A minibinder against a bacterial sulfate ester dioxygenase

The binder covers a loop-rich surface of a bacterial alpha-ketoglutarate-dependent sulfate ester dioxygenase. One long stretch of the target offers backbone groups and mixed charges, while a helix presents aromatic side chains and an arginine. Every structure and binding outcome here comes from a structure prediction model, and none is measured.

Target sequence: MSSKHFEIKPVAGRIGAKLIGVDLSSNLSDEVIADIRKALVFYKVIFFRNQNLDADGQLAFARRFGETTTAHPTVPSLANQPHVLDLDYSRTESRANNWHTDVTFVDRPPLGSVLRAVTIPPIGGDTVWANSVTAYQDLPVHLRDLADTLWAVHSNKYDYAEAAVELSEQQKEYRKTFTSTVYETLHPIVRVHPESGERGLFIGGFVRQIKGLSQTESNDIIRLLQSYVTRLENTVRWKWKEGDVAFWDNRATQHYAIADYGTQPRRVQRVTIAGDLPVSIDGTPSQAVKGDSSAYTPALAAVGVV

Starting 71-residue binder: SDESENGMLSGKEQLEVFDRAVEELEEKGVKMTLKILKVTAWSVILLAQEGLTVEQATRNTVEMVEEYLAQ

Co-folded model of the target and the binder:
């Protein structure tokens, strides 16, 4: 892929490119934005070095690609809602992350996210992205045929096994709000990308159970499919520097933040762009099973009013 | 267990983050209305897969709620 507006340098053979000669803080033309969107869809994650960008500029850039999601989807959308997620890993050693696609427990998972490096340790804290489209293409035909038919529940629900802890009546009441904040969505295992038409594995960290299979069968099949996603050939590893921005396609990737920098400070800020209702290879859309996530994704934008 | 292998904050850890965040917000004089409790709950849910410890997630949750309130 090429553009007459900026240089594109592929980073890995199946995923990831640097876009060189783009100032994200500037007033980017519609033609530049269109080429950035084409690069996002083609490379699945794109990187920009040496950006002098603040939170307002990051938000303005992200909004050129769609409606930004709020950090608080259970609260009605207001002009003053925070749209920038601030992730501060300072003070203690961070725990290992897991491979995931963001927020797949809702019916319209994000299109993608723009992540800006605020504080980066001199060594460590790399992020890895995996291409779910090439993972699907790597599947042997029998596994691909099986995956094409499968649907799974994604959820943020947890087992809140009781600890023997004495709680006040107020603490018990507060906990009811947390434990009742549950979303469950039925998504196809194979998602058709709404822009490219490419088929990709749509799994990750929120998948719970394949519909119509036992939990044991589901776990075994999900683990097997996940092993194709995380093949090194399908990955790109990015070594962060201050001034870096990454923009990834949440519809076609998983990612993993490497926790190998000890107690050194790391801080990033993320703006998330609302996505579409996923669609299987036969055109059947995903279905929310539990919870109302409409405030997370504006319904008009998500159903493609535009 | 499946939760520990996932690298995500467990259900018990998320409850701990929620409890600690609510306690800290109350100590700072925040009135914990139903709306603020929901904002707090979602902040914990959003942070669960970000590779944060309980202490980091608690601090980030309190900051997210404070940013919401400042707007």
């Amino acid at each position: 892929m090429s553009s007459k507006h900026f240089e594109i340098k592929p980073v890995a053979g199946r995923i990831g490119a640097k876009l060189i000669g783009v100032d994200l803080s500037s007033n980017l033309s519609d033609e530049v934005i269109a080429d950035i969107r084409k690069a996002l869809v083609f490379y699945k994650v794109i990187f920009f070095r040496n950006q002098n960008l603040d939170a307002d500029g990051q938000l303005a850039f992200a909004r050129r690609f769609g409606e930004t999601t709020t950090a608080h989807p259970t609260v009605p959308s207001l002009a003053n809602q925070p749209h920038v997620l601030d992730l501060d890993y300072s003070r203690t050693e961070s725990r290992a992350n897991n491979w995931h696609t963001d927020v797949t427990f809702v019916d319209r998972p994000p299109l993608g996210s723009v992540l800006r490096a605020v504080t980066i340790p001199p060594i460590g804290g790399d992020t890895v992205w995996a291409n779910s489209v090439t993972a699907y293409q790597d599947l042997p035909v029998h596994l691909r045929d099986l995956a094409d038919t499968l649907w799974a529940v994604h959820s943020n629900k947890y087992d809140y096994a009781e600890a023997a802890v004495e709680l006040s009546e107020q603490q018990k009441e507060y906990r009811k709000t947390f434990t009742s904040t549950v979303y469950e969505t039925l998504h196809p295992i194979v998602r058709v990308h709404p822009e490219s038409g490419e088929r990709g594995l749509f799994i990750g960290g929120f998948v719970r159970q394949i519909k119509g299979l036992s939990q044991t069968e589901s776990n075994d099949i999900i683990r097997l499919l996940q092993s194709y996603v995380t093949r090194l050939e399908n990955t790109v590893r990015w070594k962060w520097k201050e001034g870096d921005v990454a923009f990834w396609d949440n519809r076609a990737t998983q990612h993993y933040a490497i926790a190998d920098y000890g107690t050194q400070p790391r801080r990033v800020q993320r703006v998330t762009i609302a996505g579409d209702l996923p669609v299987s290879i036969d055109g059947t859309p995903s279905q929310a099973v539990k919870g109302d996530s409409s405030a997370y994704t504006p319904a008009l934008a998500a159903v493609g009013v535009v | 267990s499946d939760e520990s292998e996932n690298g995500m904050l467990s259900g018990k850890e998320q409850l701990e983050v929620f409890d600690r965040a609510v306690e800290e917000l109350e100590e700072k004089g925040v009135k914990m209305t139903l709306k603020i409790l929901k904002v707090t709950a979602w902040s914990v849910i959003l942070l669960a897969q970000e590779g944060l410890t309980v202490e980091q997630a608690t601090r980030n949750t309190v900051e997210m709620v404070e940013e919401y309130l400042a707007q």

At the start, binder helices 2 and 3 lie against target Y174 and F178, and the following loop and helix 4 run along target L85 to N97. Each round mutates the incumbent, the best binder so far.

1. T53S gives a predicted gain and is carried forward. In the binder loop before helix 4, serine keeps threonine's hydrogen bond to target T92 but gives up the contact with target S94. Nearby, binder Q56 trades a hydrogen bond with target T92 for one to the backbone of target S90, and binder R59 gains a salt bridge to target D88. Removing the methyl group may let this segment settle more favorably.

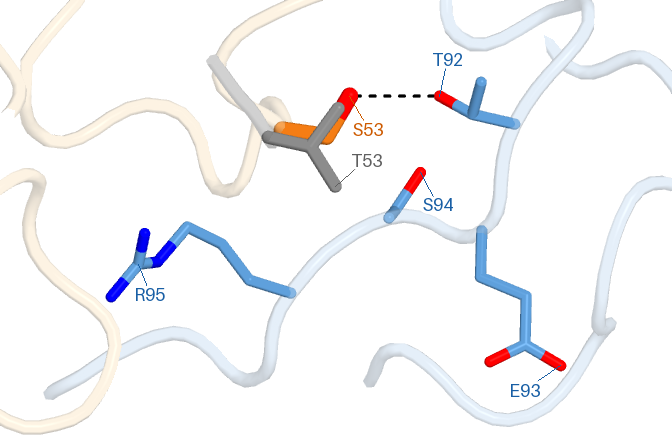
T53S beside target T92 and S94, with the old side chain gray, the new one orange and target residues blue. The close-ups each come from a single predicted structure, whose polar contacts are dashed; a bond that most other predictions lack is treated as absent in the text.

2. W42F+R59E is less likely to bind, by the model, and is dropped. On helix 3, the smaller ring keeps target P73 but exchanges target T74 and Y296 for Y183. On helix 4, glutamate turns a like-charge approach to target R91 into a salt bridge, at the price of the bridge to target D88 and hydrogen bonding to target S90. Either mutation could be responsible.

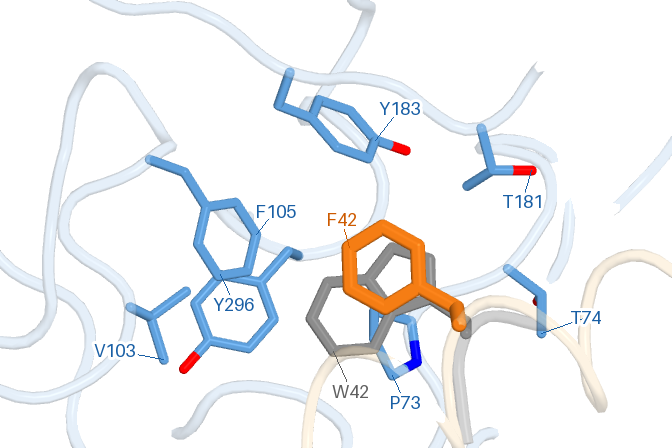
W42F with target P73, T74, Y183 and Y296.

3. V39R brings a predicted loss, so the incumbent stands. The helix 3 valine rests against target H72 and V75, whereas arginine retains only H72. Binder K35 also loses target V75, and binder R59 loses its bridge to target D88. A long, charged side chain seems to suit this spot less well than a compact, nonpolar one.

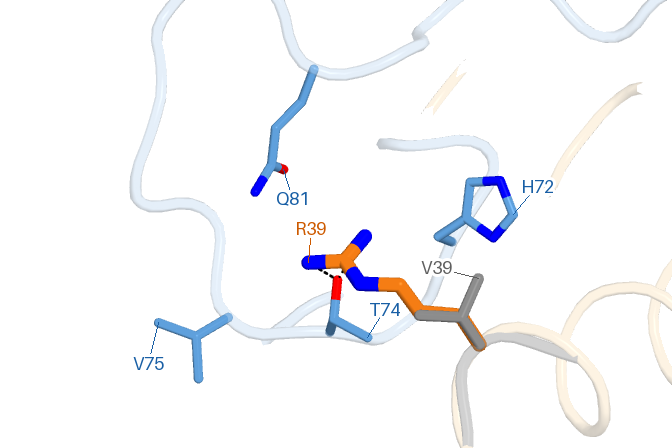
V39R with target H72 and V75.

4. L37A+E50A is set aside as a predicted loss. Alanine on helix 3 still touches target Y174 and T177, though with less nonpolar surface to offer. At loop position 50, the contact with target L87 and the backbone hydrogen bond to target Y89 survive, but the salt bridge to target R270 goes, along with a like-charge approach to target D102. Binder E26 also loses its hydrogen bond to target Y174. The missing bridge is a plausible cause, but is not tested alone.

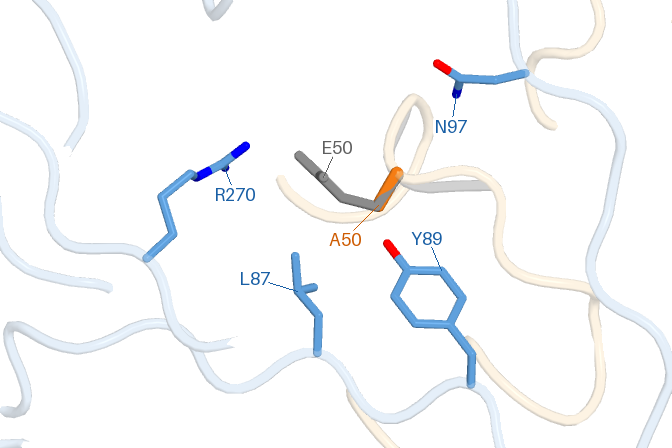
E50A with target L87, Y89 and R270.

5. E13N+L15I makes binding less likely, by the model, and is not kept. Both sit on helix 2. Neutral, shorter asparagine only grazes target R95, where glutamate forms a salt bridge. Isoleucine keeps leucine's contacts with target R175 and F178 and adds target Y160. This points toward the lost charge pair, although a beta-branched residue in a helix may carry its own cost.

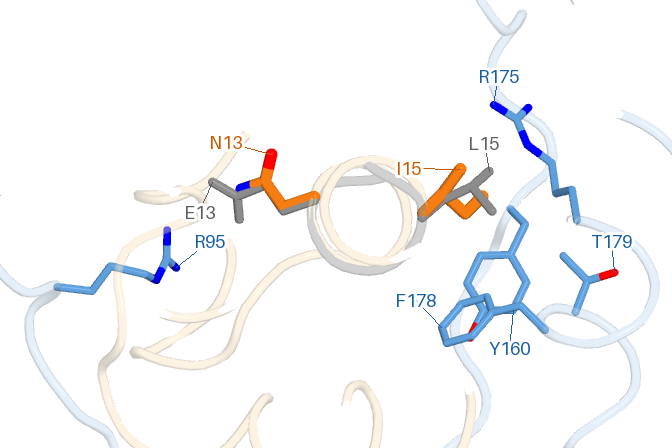
E13N+L15I with target R95, Y160, R175 and F178.

6. K35E leaves predicted binding about the same, and the incumbent stays. Lysine and glutamate both lean on target V75 from helix 3. The contact probably uses the hydrocarbon part of the side chain, which would explain why reversing the charge matters little.

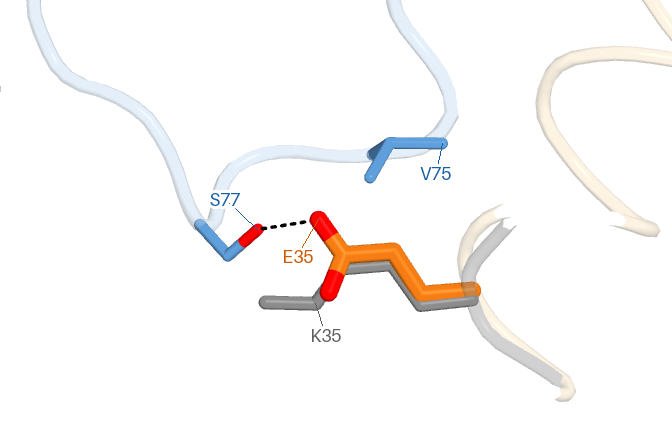
K35E with target V75 and S77.

7. L15A+E50K produces a large predicted loss and is discarded. The model cannot place this binder reliably, so there are no new contacts to read. In the incumbent, L15 lies against target R175 and F178, and E50 pairs with target R270. Alanine would shrink the first contact, and lysine would face a like charge at the second. Weakening both patches together may explain the size of the loss.

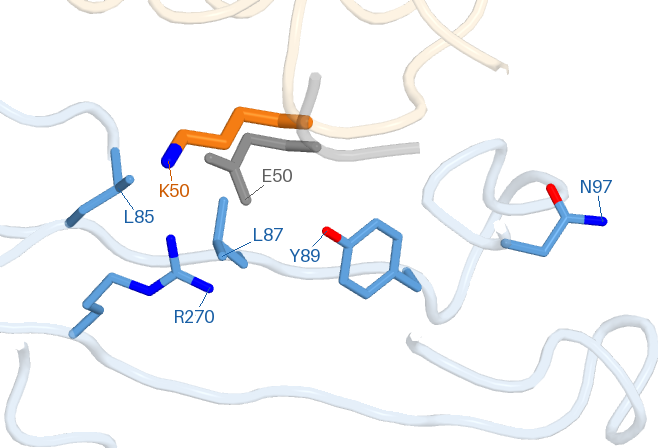
E50K with target L87, Y89 and R270.

8. E5D+E67Q is about level with the incumbent in the prediction and is not adopted. Position 5, on helix 1, has no lasting target contact with either acid. On helix 4, glutamate touches target P82, while glutamine only brushes target P82 and V84. That contact appears to contribute little.

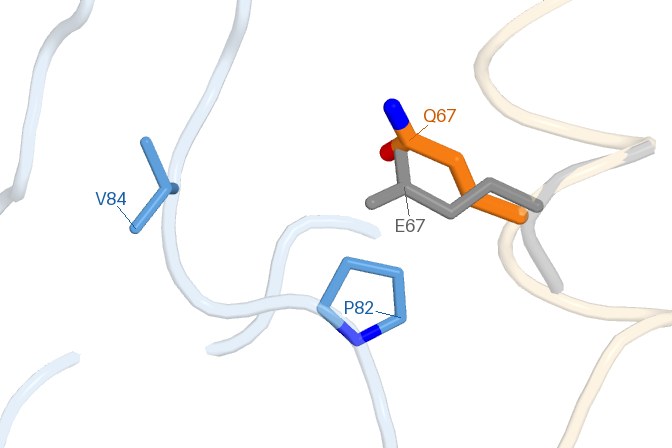
E67Q with target P82 and V84.

9. K35E+M64E is more likely to bind, by the model, and both mutations join T53S in the incumbent. Position 35 again stays against target V75. Since K35E alone is neutral in round 6, the gain probably comes from M64E. On helix 4, methionine touches target H72 and L85; glutamate loses H72, keeps L85 and hydrogen-bonds to the backbone of target D86. It seems to suit this strand by combining a nonpolar stem with a hydrogen-bond acceptor.

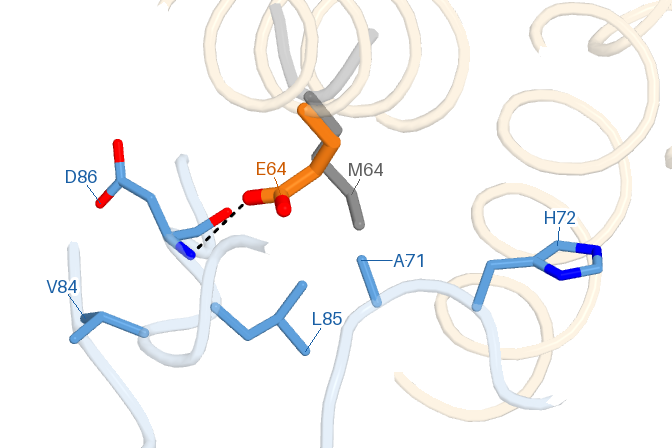
M64E with target H72, L85 and D86.

10. Q49A+E67R yields a predicted gain and becomes the incumbent. Alanine in the loop gives up glutamine's contacts with target H100 and F206, but preserves the backbone hydrogen bond to target N97. Arginine replaces the contact with target P82 by a salt bridge to target D86. Glutamine at position 67 brings no evident benefit in round 8, so adding positive charge may matter more than removing negative charge. Neither mutation is tested alone, however.

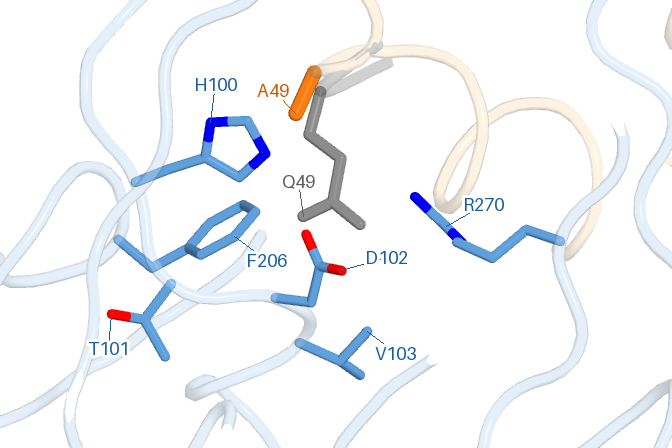
Q49A with target H100 and F206.

11. L52F makes no clear difference to predicted binding, so leucine stays. The larger loop residue keeps target Y89, reaches target L87 and adds a backbone hydrogen bond to target R95. Meanwhile, binder G7 and L9 lose their hold on R95, and binder Q56 loses its bond to target S90. These changes may cancel.

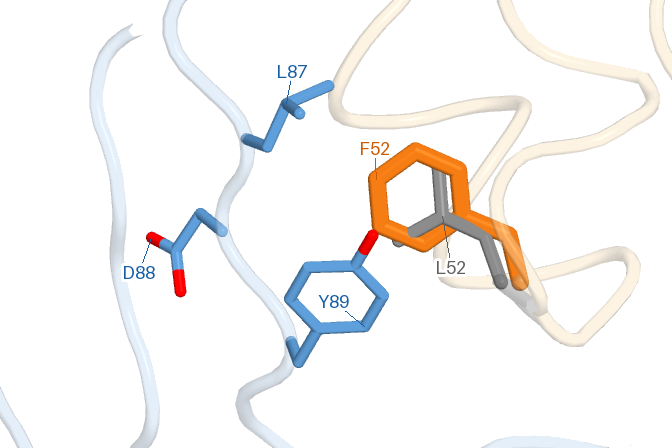
L52F with target L87 and Y89.

12. E5D alone is neutral in the model and is left out. As in round 8, neither residue engages the target consistently, so shortening the side chain presumably has little to disturb.

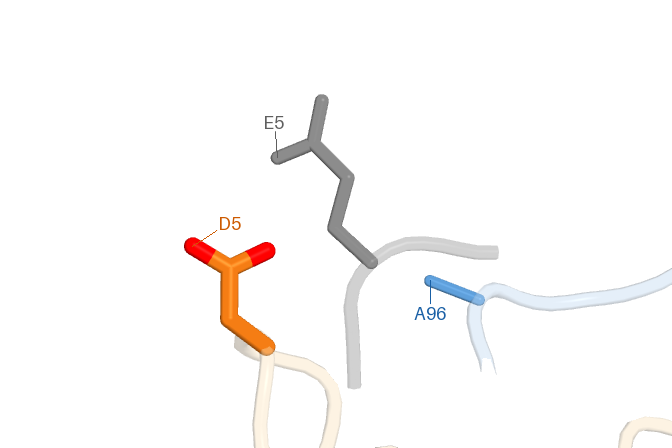
E5D with target A96.

13. Q14W+N60I is about as likely to bind as the incumbent, by the model, and does not replace it. On helix 2, tryptophan adds a hydrogen bond to target Y158 but loses target F178. On helix 4, isoleucine cannot make asparagine's hydrogen bond to the backbone of target D88 and rests on target L87 instead. Each exchange may be even, or one may offset the other.

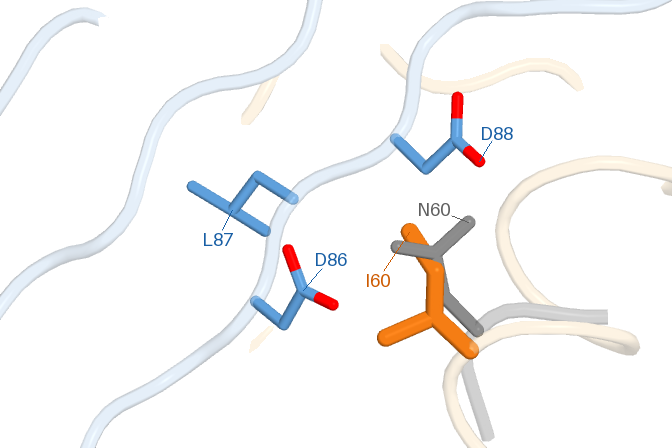
N60I with target L87 and D88.

14. L47V results in a predicted loss and is rejected. Leucine on helix 3 sits against target L85, while valine scarcely reaches target L85 or L87. The shorter side chain probably leaves this nonpolar contact unfilled, and valine is also less favorable in helices.

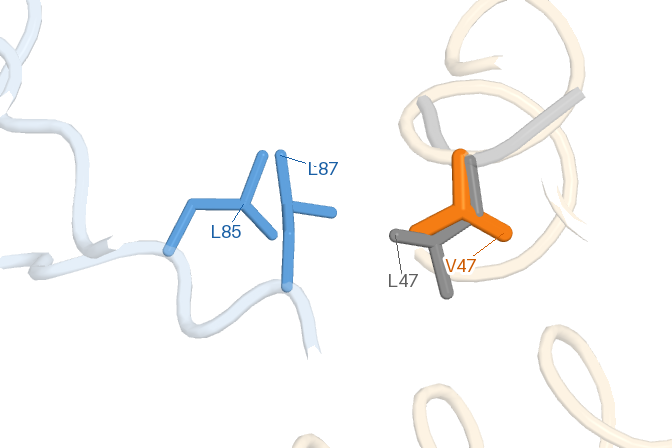
L47V with target L85 and L87.

The best design overall is the incumbent from round 10, K35E+Q49A+T53S+M64E+E67R. It shows a large predicted gain over the start, with a confidently modelled interface.

Final sequence: SDESENGMLSGKEQLEVFDRAVEELEEKGVKMTLEILKVTAWSVILLAAEGLSVEQATRNTVEEVERYLAQ

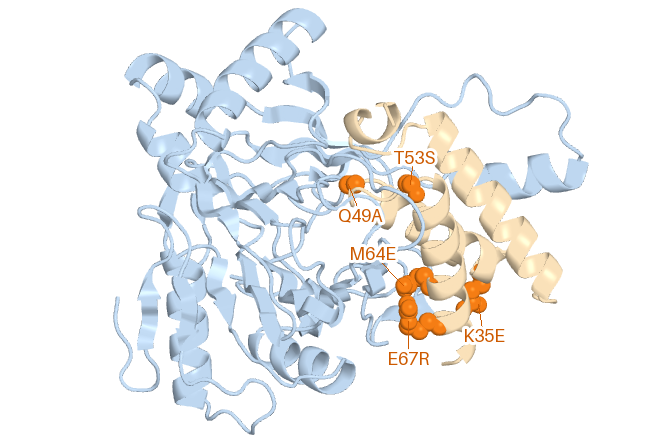
The final complex, with the target pale blue, the binder pale orange and the mutated side chains as orange spheres.

The predictions favor a binder that combines nonpolar packing with matched charges. Binder L15, F18 and L37 cover the target helix around Y174 and F178, W42 spreads a large ring against target P73 and Y296, and position 47 appears to need leucine's reach to target L85. Acids at binder positions 13 and 50 pair with target R95 and R270, and arginine at 67 pairs with target D86, though support for these pairings comes from double mutations.

Along the target's strand and loop, the model prefers serine at binder position 53 and glutamate at 64, which hydrogen-bonds to target H83 in the final structure. Binder Q56 and R59 supply hydrogen bonds to the target backbone, while positions 5, 35 and 52 tolerate the substitutions tried. The predictions argue against arginine at 39, valine at 47, and combinations that remove the acids at 13 or 50, or shrink W42 while reversing the charge at 59.